The binder covers a surface made of a short helix near the target's N terminus, a neighbouring patch of proline, tyrosine and methionine, and an extended C-terminal tail. The target is a transposase IS66 zinc-finger binding domain-containing protein from an unclassified Pseudovibrio, possibly just one domain of it.

Target sequence: MENRPVTLADLKELDAPVRAHCNNCQNADYVSTEGMPEDTIVIYIARKLRCSRCGSKDVTSRPCYQHMVPQHPQETSQR

Starting 80-residue minibinder: DASARIYSFSYGKFDVYLIYFSVDGREYRLPFFVNRKTGRAIIIPDAPVSLDVQRALRDYLRDNGFYRLADNMEAYIDAQ

In silico complex, binder last:
């Protein structure tokens, strides 16, 4: 079993978008991954980005999964 | 002391385990997206998690009978 940093192939499997966040001005938006290789590591996408609001290169990119979480998820742990 | 709240739900081909893990007075949120066919998880921590915390979560999962999640956590640790 191979475990590696999350790639665009993983996000395609999850049907999850990439979201960028600017650490300078807190602007956040979705990032188009069109044309990127499927082995692209999601956290490295930010290296090629600049914040569209302030121009900062201090940007992070991460998978976005919040839309998958139900309003009242069922707890499974037993004590 | 370590504790966890683990929520589960289905999303497409995944069984998703959203883990809120507490250790040493701090809480961490880690979703495990387990492919139902392969048993392999994609793990996406909300924030950076130290190796010590990752090992504590693996041990907690193993000690509490979540063996597949523990095995996936071990594989994630080994990939660092």
């Amino acid at each position: 079993m191979e475990n590696r940093p999350v790639t665009l192939a993983d996000l395609k499997e999850l049907d999850a978008p990439v979201r960028a966040h600017c650490n300078n001005c807190q602007n956040a938006d979705y990032v188009s991954t069109e044309g990127m290789p499927e082995d692209t590591i999601v956290i490295y996408i930010a290296r090629k980005l600049r914040c569209s609001r302030c121009g900062s290169k201090d940007v992070t990119s991460r998978p976005c999964y919040q839309h998958m979480v139900p309003q009242h998820p069922q707890e499974t742990s037993q004590r | 002391d370590a504790s966890a709240r683990i929520y589960s739900f289905s999303y497409g081909k995944f069984d998703v385990y959203l883990i809120y893990f507490s250790v040493d007075g701090r809480e961490y949120r880690l979703p495990f997206f387990v492919n139902r066919k392969t048993g392999r998880a994609i793990i996406i921590p909300d924030a950076p998690v130290s190796l010590d915390v990752q090992r504590a979560l693996r041990d907690y999962l193993r000690d509490n009978g979540f063996y597949r999640l523990a095995d996936n956590m071990e594989a994630y640790i080994d990939a660092q």

All structures and outcomes here come from computation, not from measured binding. Each trial mutates the incumbent, the best design so far, and is compared with it. Residues belong to the binder unless marked as the target's.

## Trial 1

The mutations are Y to H at position 7, R to F at position 29 and F to L at position 33. Y7 lies along target P73 to E75, R29 meets target Y65, and F33 spans target L14, Y65 and M68. The variant is predicted to bind much more weakly. No reliable complex emerges; shrinking F33 may leave a hydrophobic patch underfilled.

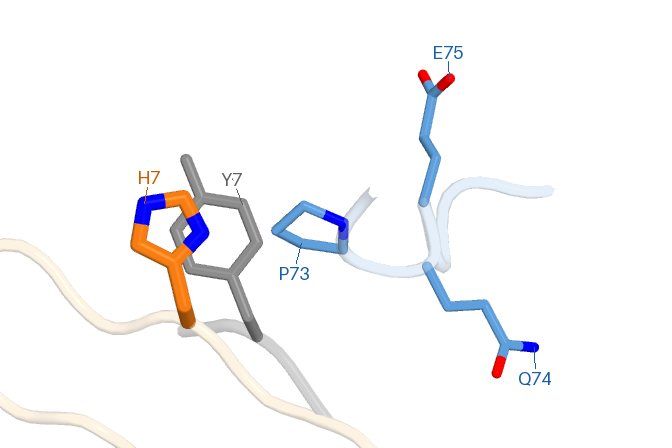
Y to H at position 7 beside target P73, Q74 and E75, with the old side chain gray, the new orange and target residues blue. The close-ups each come from a single predicted structure, whose polar contacts are dashed; some don't hold up in repeat predictions, and the text doesn't count them.

## Trial 2

Next come I to L at position 42, I to W at position 43 and N to D at position 72. I42 rests on target D10 and L14, while I43 grazes target V6 and N72 target N3. Together they are predicted to be deleterious. The binder's placement becomes uncertain, so contacts cannot identify the cause.

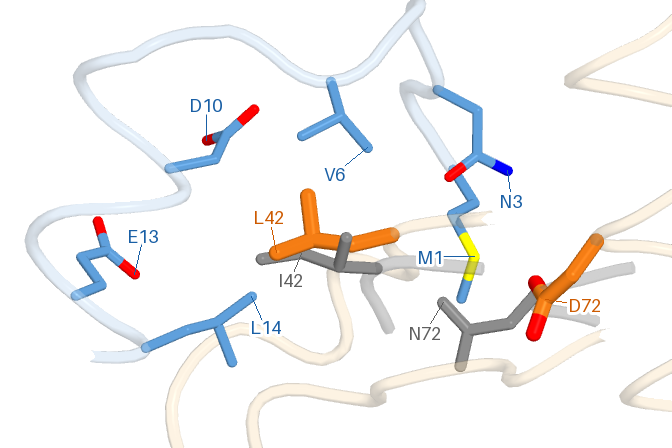
I to L at position 42 and N to D at position 72, near target N3, D10 and L14.

## Trial 3

Y to F at position 7, against target P73 to E75, accompanies P to V at position 31, against target Y65. This design is predicted to bind more tightly and becomes the incumbent. Both positions keep their partners, and R5 gains a salt bridge to target E75. Valine suits a strand better than proline and may steady the sheet, though neither mutation is tested alone.

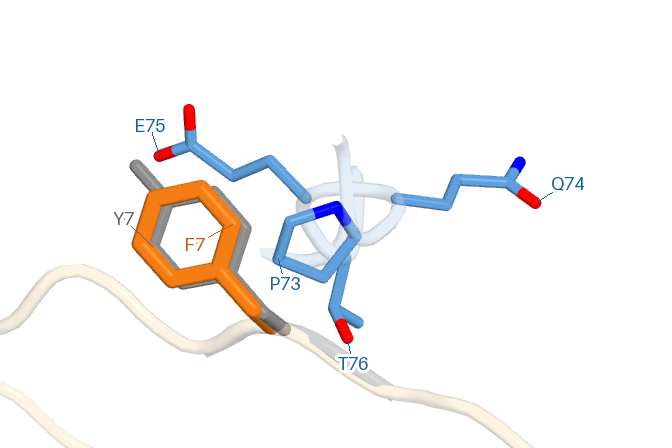
Y to F at position 7, along target P73 to T76.

## Trial 4

F to W at position 33 enlarges the ring on target L14, Y65 and M68, and Y to N at position 76 replaces a helix residue with no stable partner. The pair is predicted to be neutral and is not kept. W33 retains those contacts and N76 reaches target R4, but F9 loses target M68. Gains and losses may cancel.

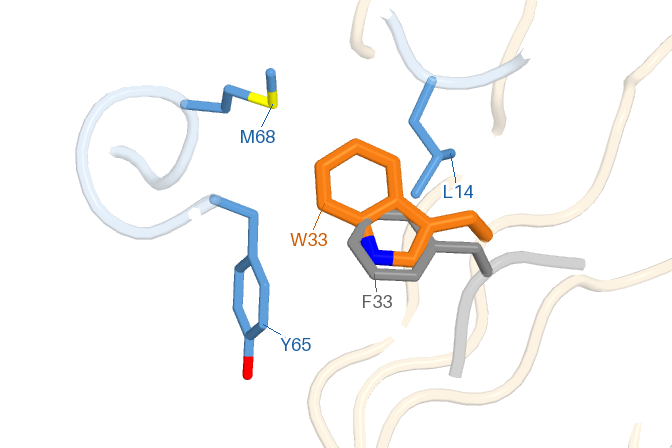
F to W at position 33, among target L14, Y65 and M68.

## Trial 5

This trial makes I to H at position 44 and A to L at position 79. I44 nestles among target V6, P63 and Y65; A79 touches target R4. The result is predicted to bind far more weakly. It has no dependable modelled arrangement, perhaps because polar histidine suits that nonpolar site poorly.

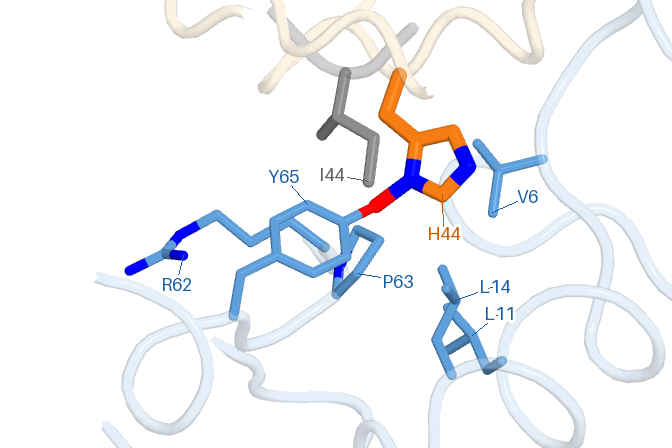
I to H at position 44, near target V6, P63 and Y65.

## Trial 6

The third strand receives R to Y at position 29 and V to N at position 31. R29 skims target Y65 and Q66, and V31 leans on that same tyrosine. The change is predicted to be deleterious. Y29 finds no lasting partner and N31 only brushes target Y65, suggesting that this ring prefers a nonpolar neighbour.

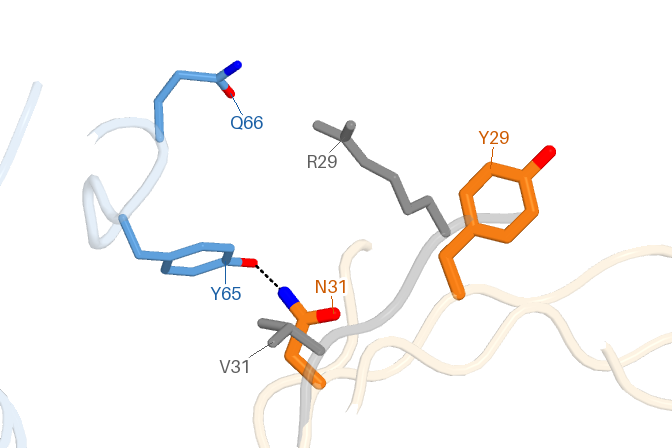
V to N at position 31 and R to Y at position 29, by target Y65 and Q66.

## Trial 7

L to S at position 18, I to F at position 44 and V to P at position 49 arrive together. L18 grazes target V69, I44 contacts target V6, P63 and Y65, and V49 has no steady partner. The design is predicted to bind much more weakly and cannot be placed reliably. Phenylalanine, although hydrophobic, may be the wrong shape for position 44.

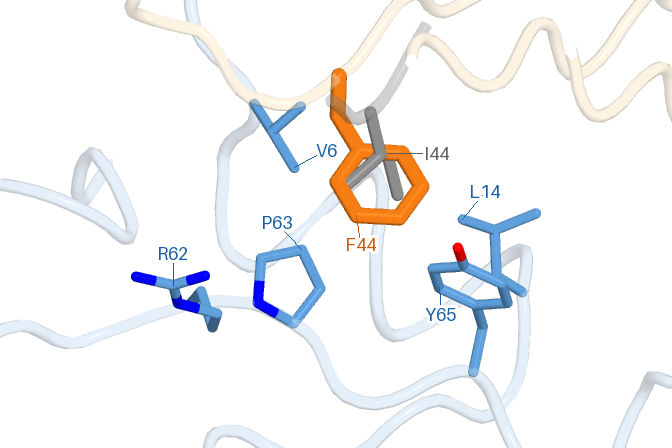
I to F at position 44, near target V6, P63 and Y65.

## Trial 8

Here the mutations are I to M at position 6, F to P at position 14 and I to V at position 43. I6 pairs backbones with target T76, F14 covers target E13 and L14, and I43 brushes target V6. The set is predicted to be strongly deleterious, with no convincing complex. Proline removes an aromatic ring and a backbone hydrogen-bond donor, plausibly disrupting the second strand.

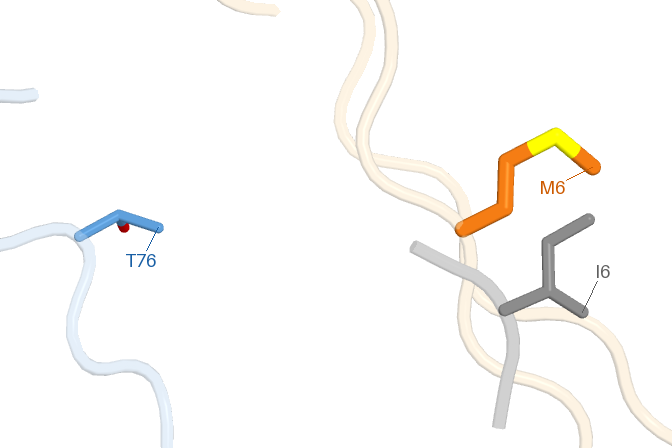
I to M at position 6, beside target T76.

## Trial 9

S to Q at position 50 joins Y to N at position 76 and Q to S at position 80. S50 and Y76 lack steady contacts, and Q80 just reaches target E2 and N3. Predicted to bind far more tightly, this becomes the incumbent.

N76 hydrogen-bonds to the backbone of target R4, S80 lies against target N3 and R4, and Q50 skims target M1 and E2. V49 and L51 gain backbone hydrogen bonds to target N3 and M1, respectively. The combination probably helps by securing the target's N terminus.

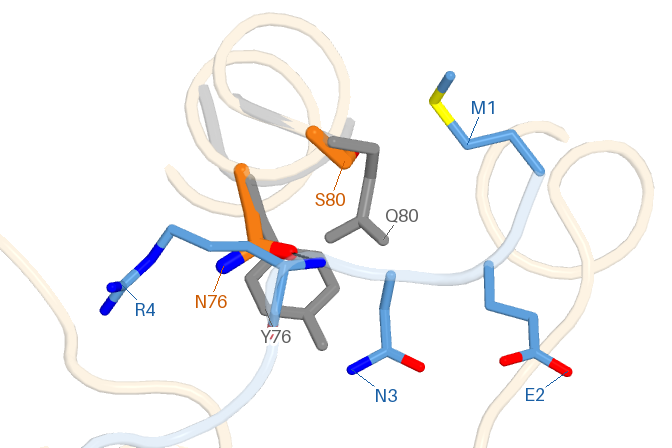
Q to S at position 80 and Y to N at position 76 by target M1 to R4, with the old binder overlaid on the new pose.

## Trial 10

F to L at position 33, facing target L14, Y65 and M68, comes with P to E at position 48, facing target E2. The variant is predicted to bind much more weakly. L33 reaches only target L14, E48 disengages, and the backbone bonds from V49 and L51 vanish. Leucine seems too small to span the patch, and glutamate may repel target E2.

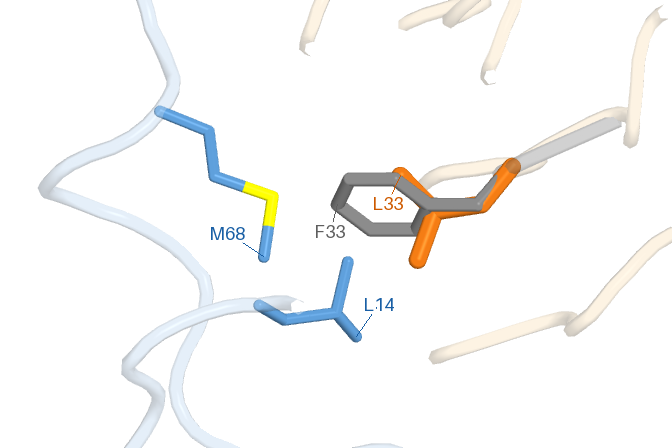
F to L at position 33 near target L14 and M68, with the old binder overlaid on the new pose.

## Trial 11

The sheet takes F to M at position 9, F to S at position 14 and V to W at position 31. F9 covers target M68 to P70, F14 target E13 and L14, and V31 target Y65. These mutations are predicted to be strongly deleterious, leaving the docking unresolved. Lost aromatic packing or crowding by tryptophan could be responsible.

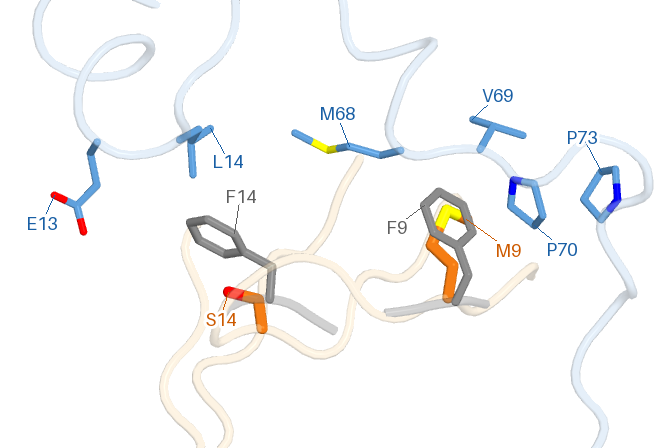
F to M at position 9 and F to S at position 14, near target E13, L14 and M68 to P70.

## Trial 12

F to R at position 66 replaces a ring on target T76 and Q78, while S to H at position 80 enlarges a residue on target N3 and R4. The design is predicted to bind more weakly. Yet R66 hydrogen-bonds to target T76 and S77, and H80 to the backbone of target E2 to R4. Such bonds compete with water and may not repay the lost packing.

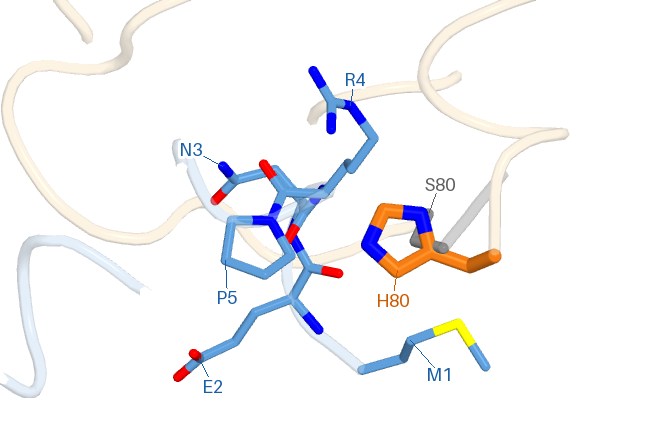
S to H at position 80, beside target M1 to P5.

## Trial 13

Q to N at position 54 shortens a side chain touching target N3, and G to E at position 65 alters a loop grazing target R79. The pair is predicted to be beneficial and gives a new incumbent.

N54 hydrogen-bonds to the backbone of target E2, while E65 has no stable partner. N35 bonds to target E13 and N76 pairs backbones with target R4, although V49 releases target N3. The shorter amide may reseat the target's N terminus, but its effect is not isolated.

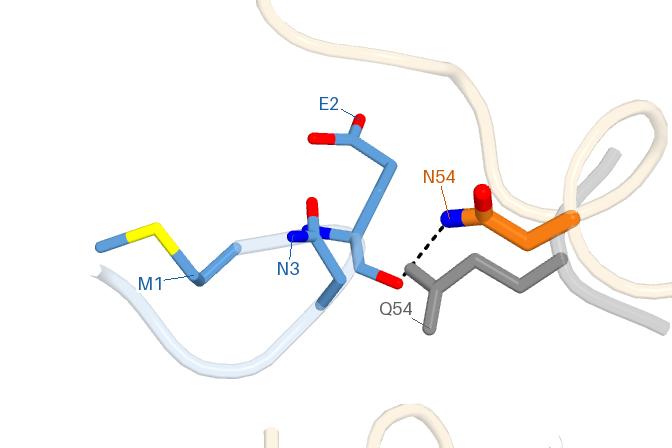
Q to N at position 54, beside target M1, E2 and N3.

## Trial 14

This variant carries A to V at position 4, I to N at position 44 and N to S at position 76. A4 lacks a steady contact, I44 meets target V6, P63 and Y65, and N76 holds target R4. It is predicted to bind far more weakly, with no trustworthy placement. Burying an amide at position 44 is probably costly, and serine may lack asparagine's reach.

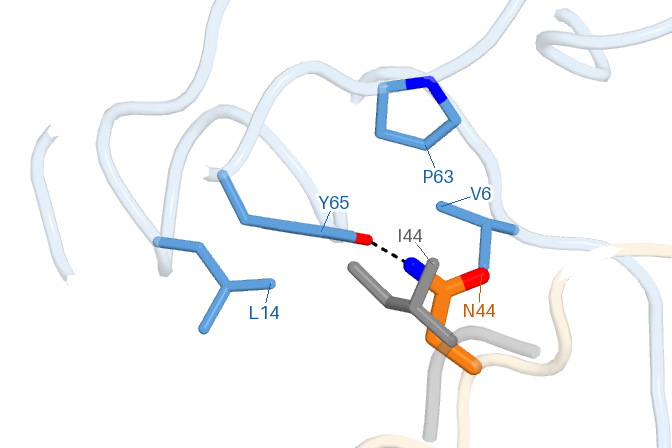
I to N at position 44, among target V6, L14, P63 and Y65.

## Trial 15

Q to E at position 50 and L to R at position 51 put charges where Q50 brushes target E2 and L51 rests on it. The effect is predicted to be neutral, so the incumbent stays. Both contacts shift to target M1, and gains nearby may offset losses at target R4, R62 and Y65.

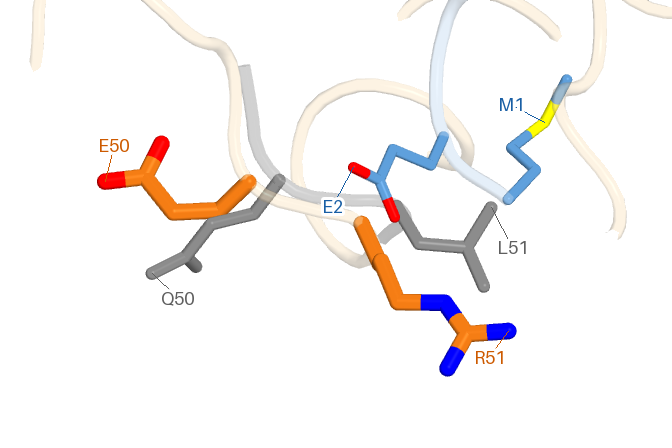
L to R at position 51 and Q to E at position 50, near target M1 and E2.

## Trial 16

L to K at position 18 is combined with R to Y at position 29 and F to W at position 33. L18 grazes target V69, R29 skims target Y65 and Q66, and F33 covers target L14, Y65 and M68. The combination is predicted to be strongly deleterious.

K18 lies on target V69 and P73, Y29 brushes target Y65, and W33 keeps its partners, while F9 again loses target M68. Since W33 appeared in a neutral pair, Y29 or the charge of K18 on a nonpolar surface may matter more.

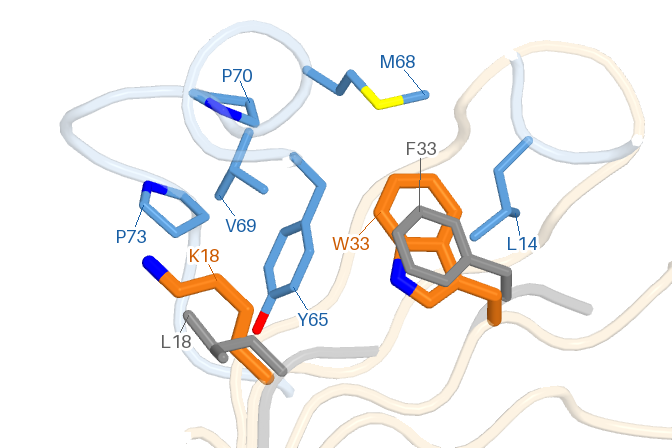
F to W at position 33 and L to K at position 18, near target L14, Y65, M68, V69 and P73.

## Trial 17

The mutations are L to M at position 18, which lightly touches target V69, and P to A at position 45, whose backbone hydrogen-bonds to target R62. The result is predicted to bind much more weakly. M18 settles against target V69, but A45 loses the bond. Proline's rigidity may be what orients that backbone.

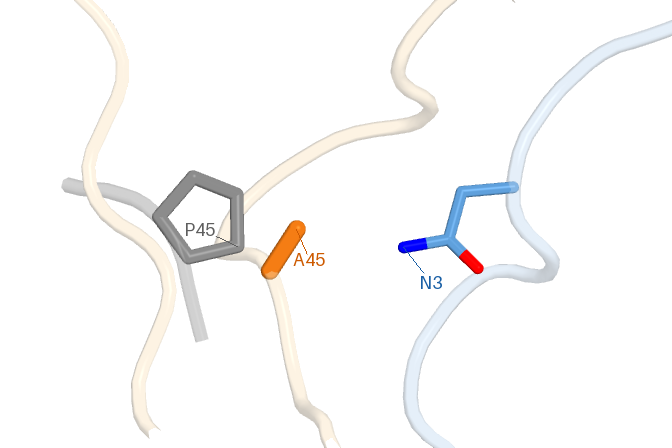
P to A at position 45, with target N3.

## Trial 18

Q to S at position 50 and N to Y at position 76 restore starting residues. Q50 skims target E2, and N76 bonds to target R4 through both backbone and side chain. The reversal is predicted to be strongly deleterious.

S50 grazes target M1; Y76 touches target N3 and still bonds to target R4, but the backbone pairing is gone. Given the slight contacts at position 50, losing N76 is the likelier cause.

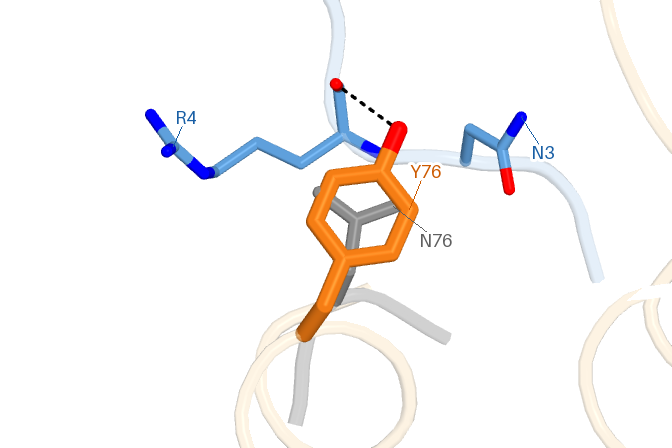
N to Y at position 76, beside target N3 and R4.

## The final design

The overall best is the incumbent from trial 13, predicted to bind far more tightly than the start, with a confidently modelled interface. It carries F7, V31, Q50, N54, E65, N76 and S80.

Final sequence: DASARIFSFSYGKFDVYLIYFSVDGREYRLVFFVNRKTGRAIIIPDAPVQLDVNRALRDYLRDNEFYRLADNMEANIDAS

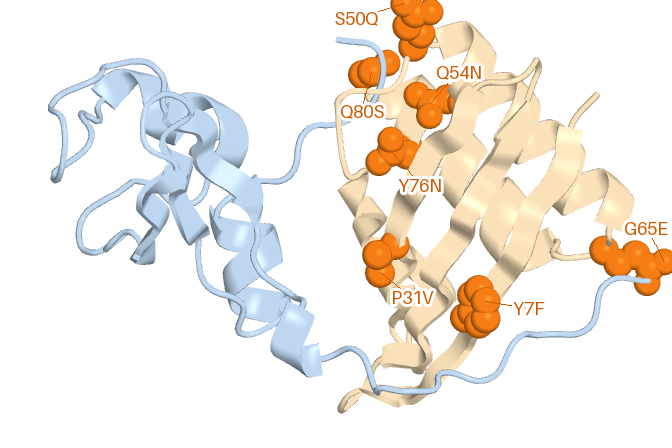
The final complex, with the target pale blue, the binder pale orange and side chains that differ from the start as orange spheres.

## What this target wants

Because mutations came in groups, preferences at single positions are inferences. The predictions favor a sheet with a nonpolar face: aromatic F9, F14 and F33 over target L14, Y65 and M68, compact V31 on target Y65, and isoleucines at positions 42 and 44. They also favor backbone hydrogen bonds, from I6 and S8 to the target's tail, with F7 alongside, and from P45 to target R62. At the target's N terminus they favor small polar residues: N54, S80 and especially N76.

The predictions argue against shrinking the aromatic residues, placing polar or bulky side chains at positions 31 and 44, replacing P45, or trading nonpolar packing for extra side-chain hydrogen bonds.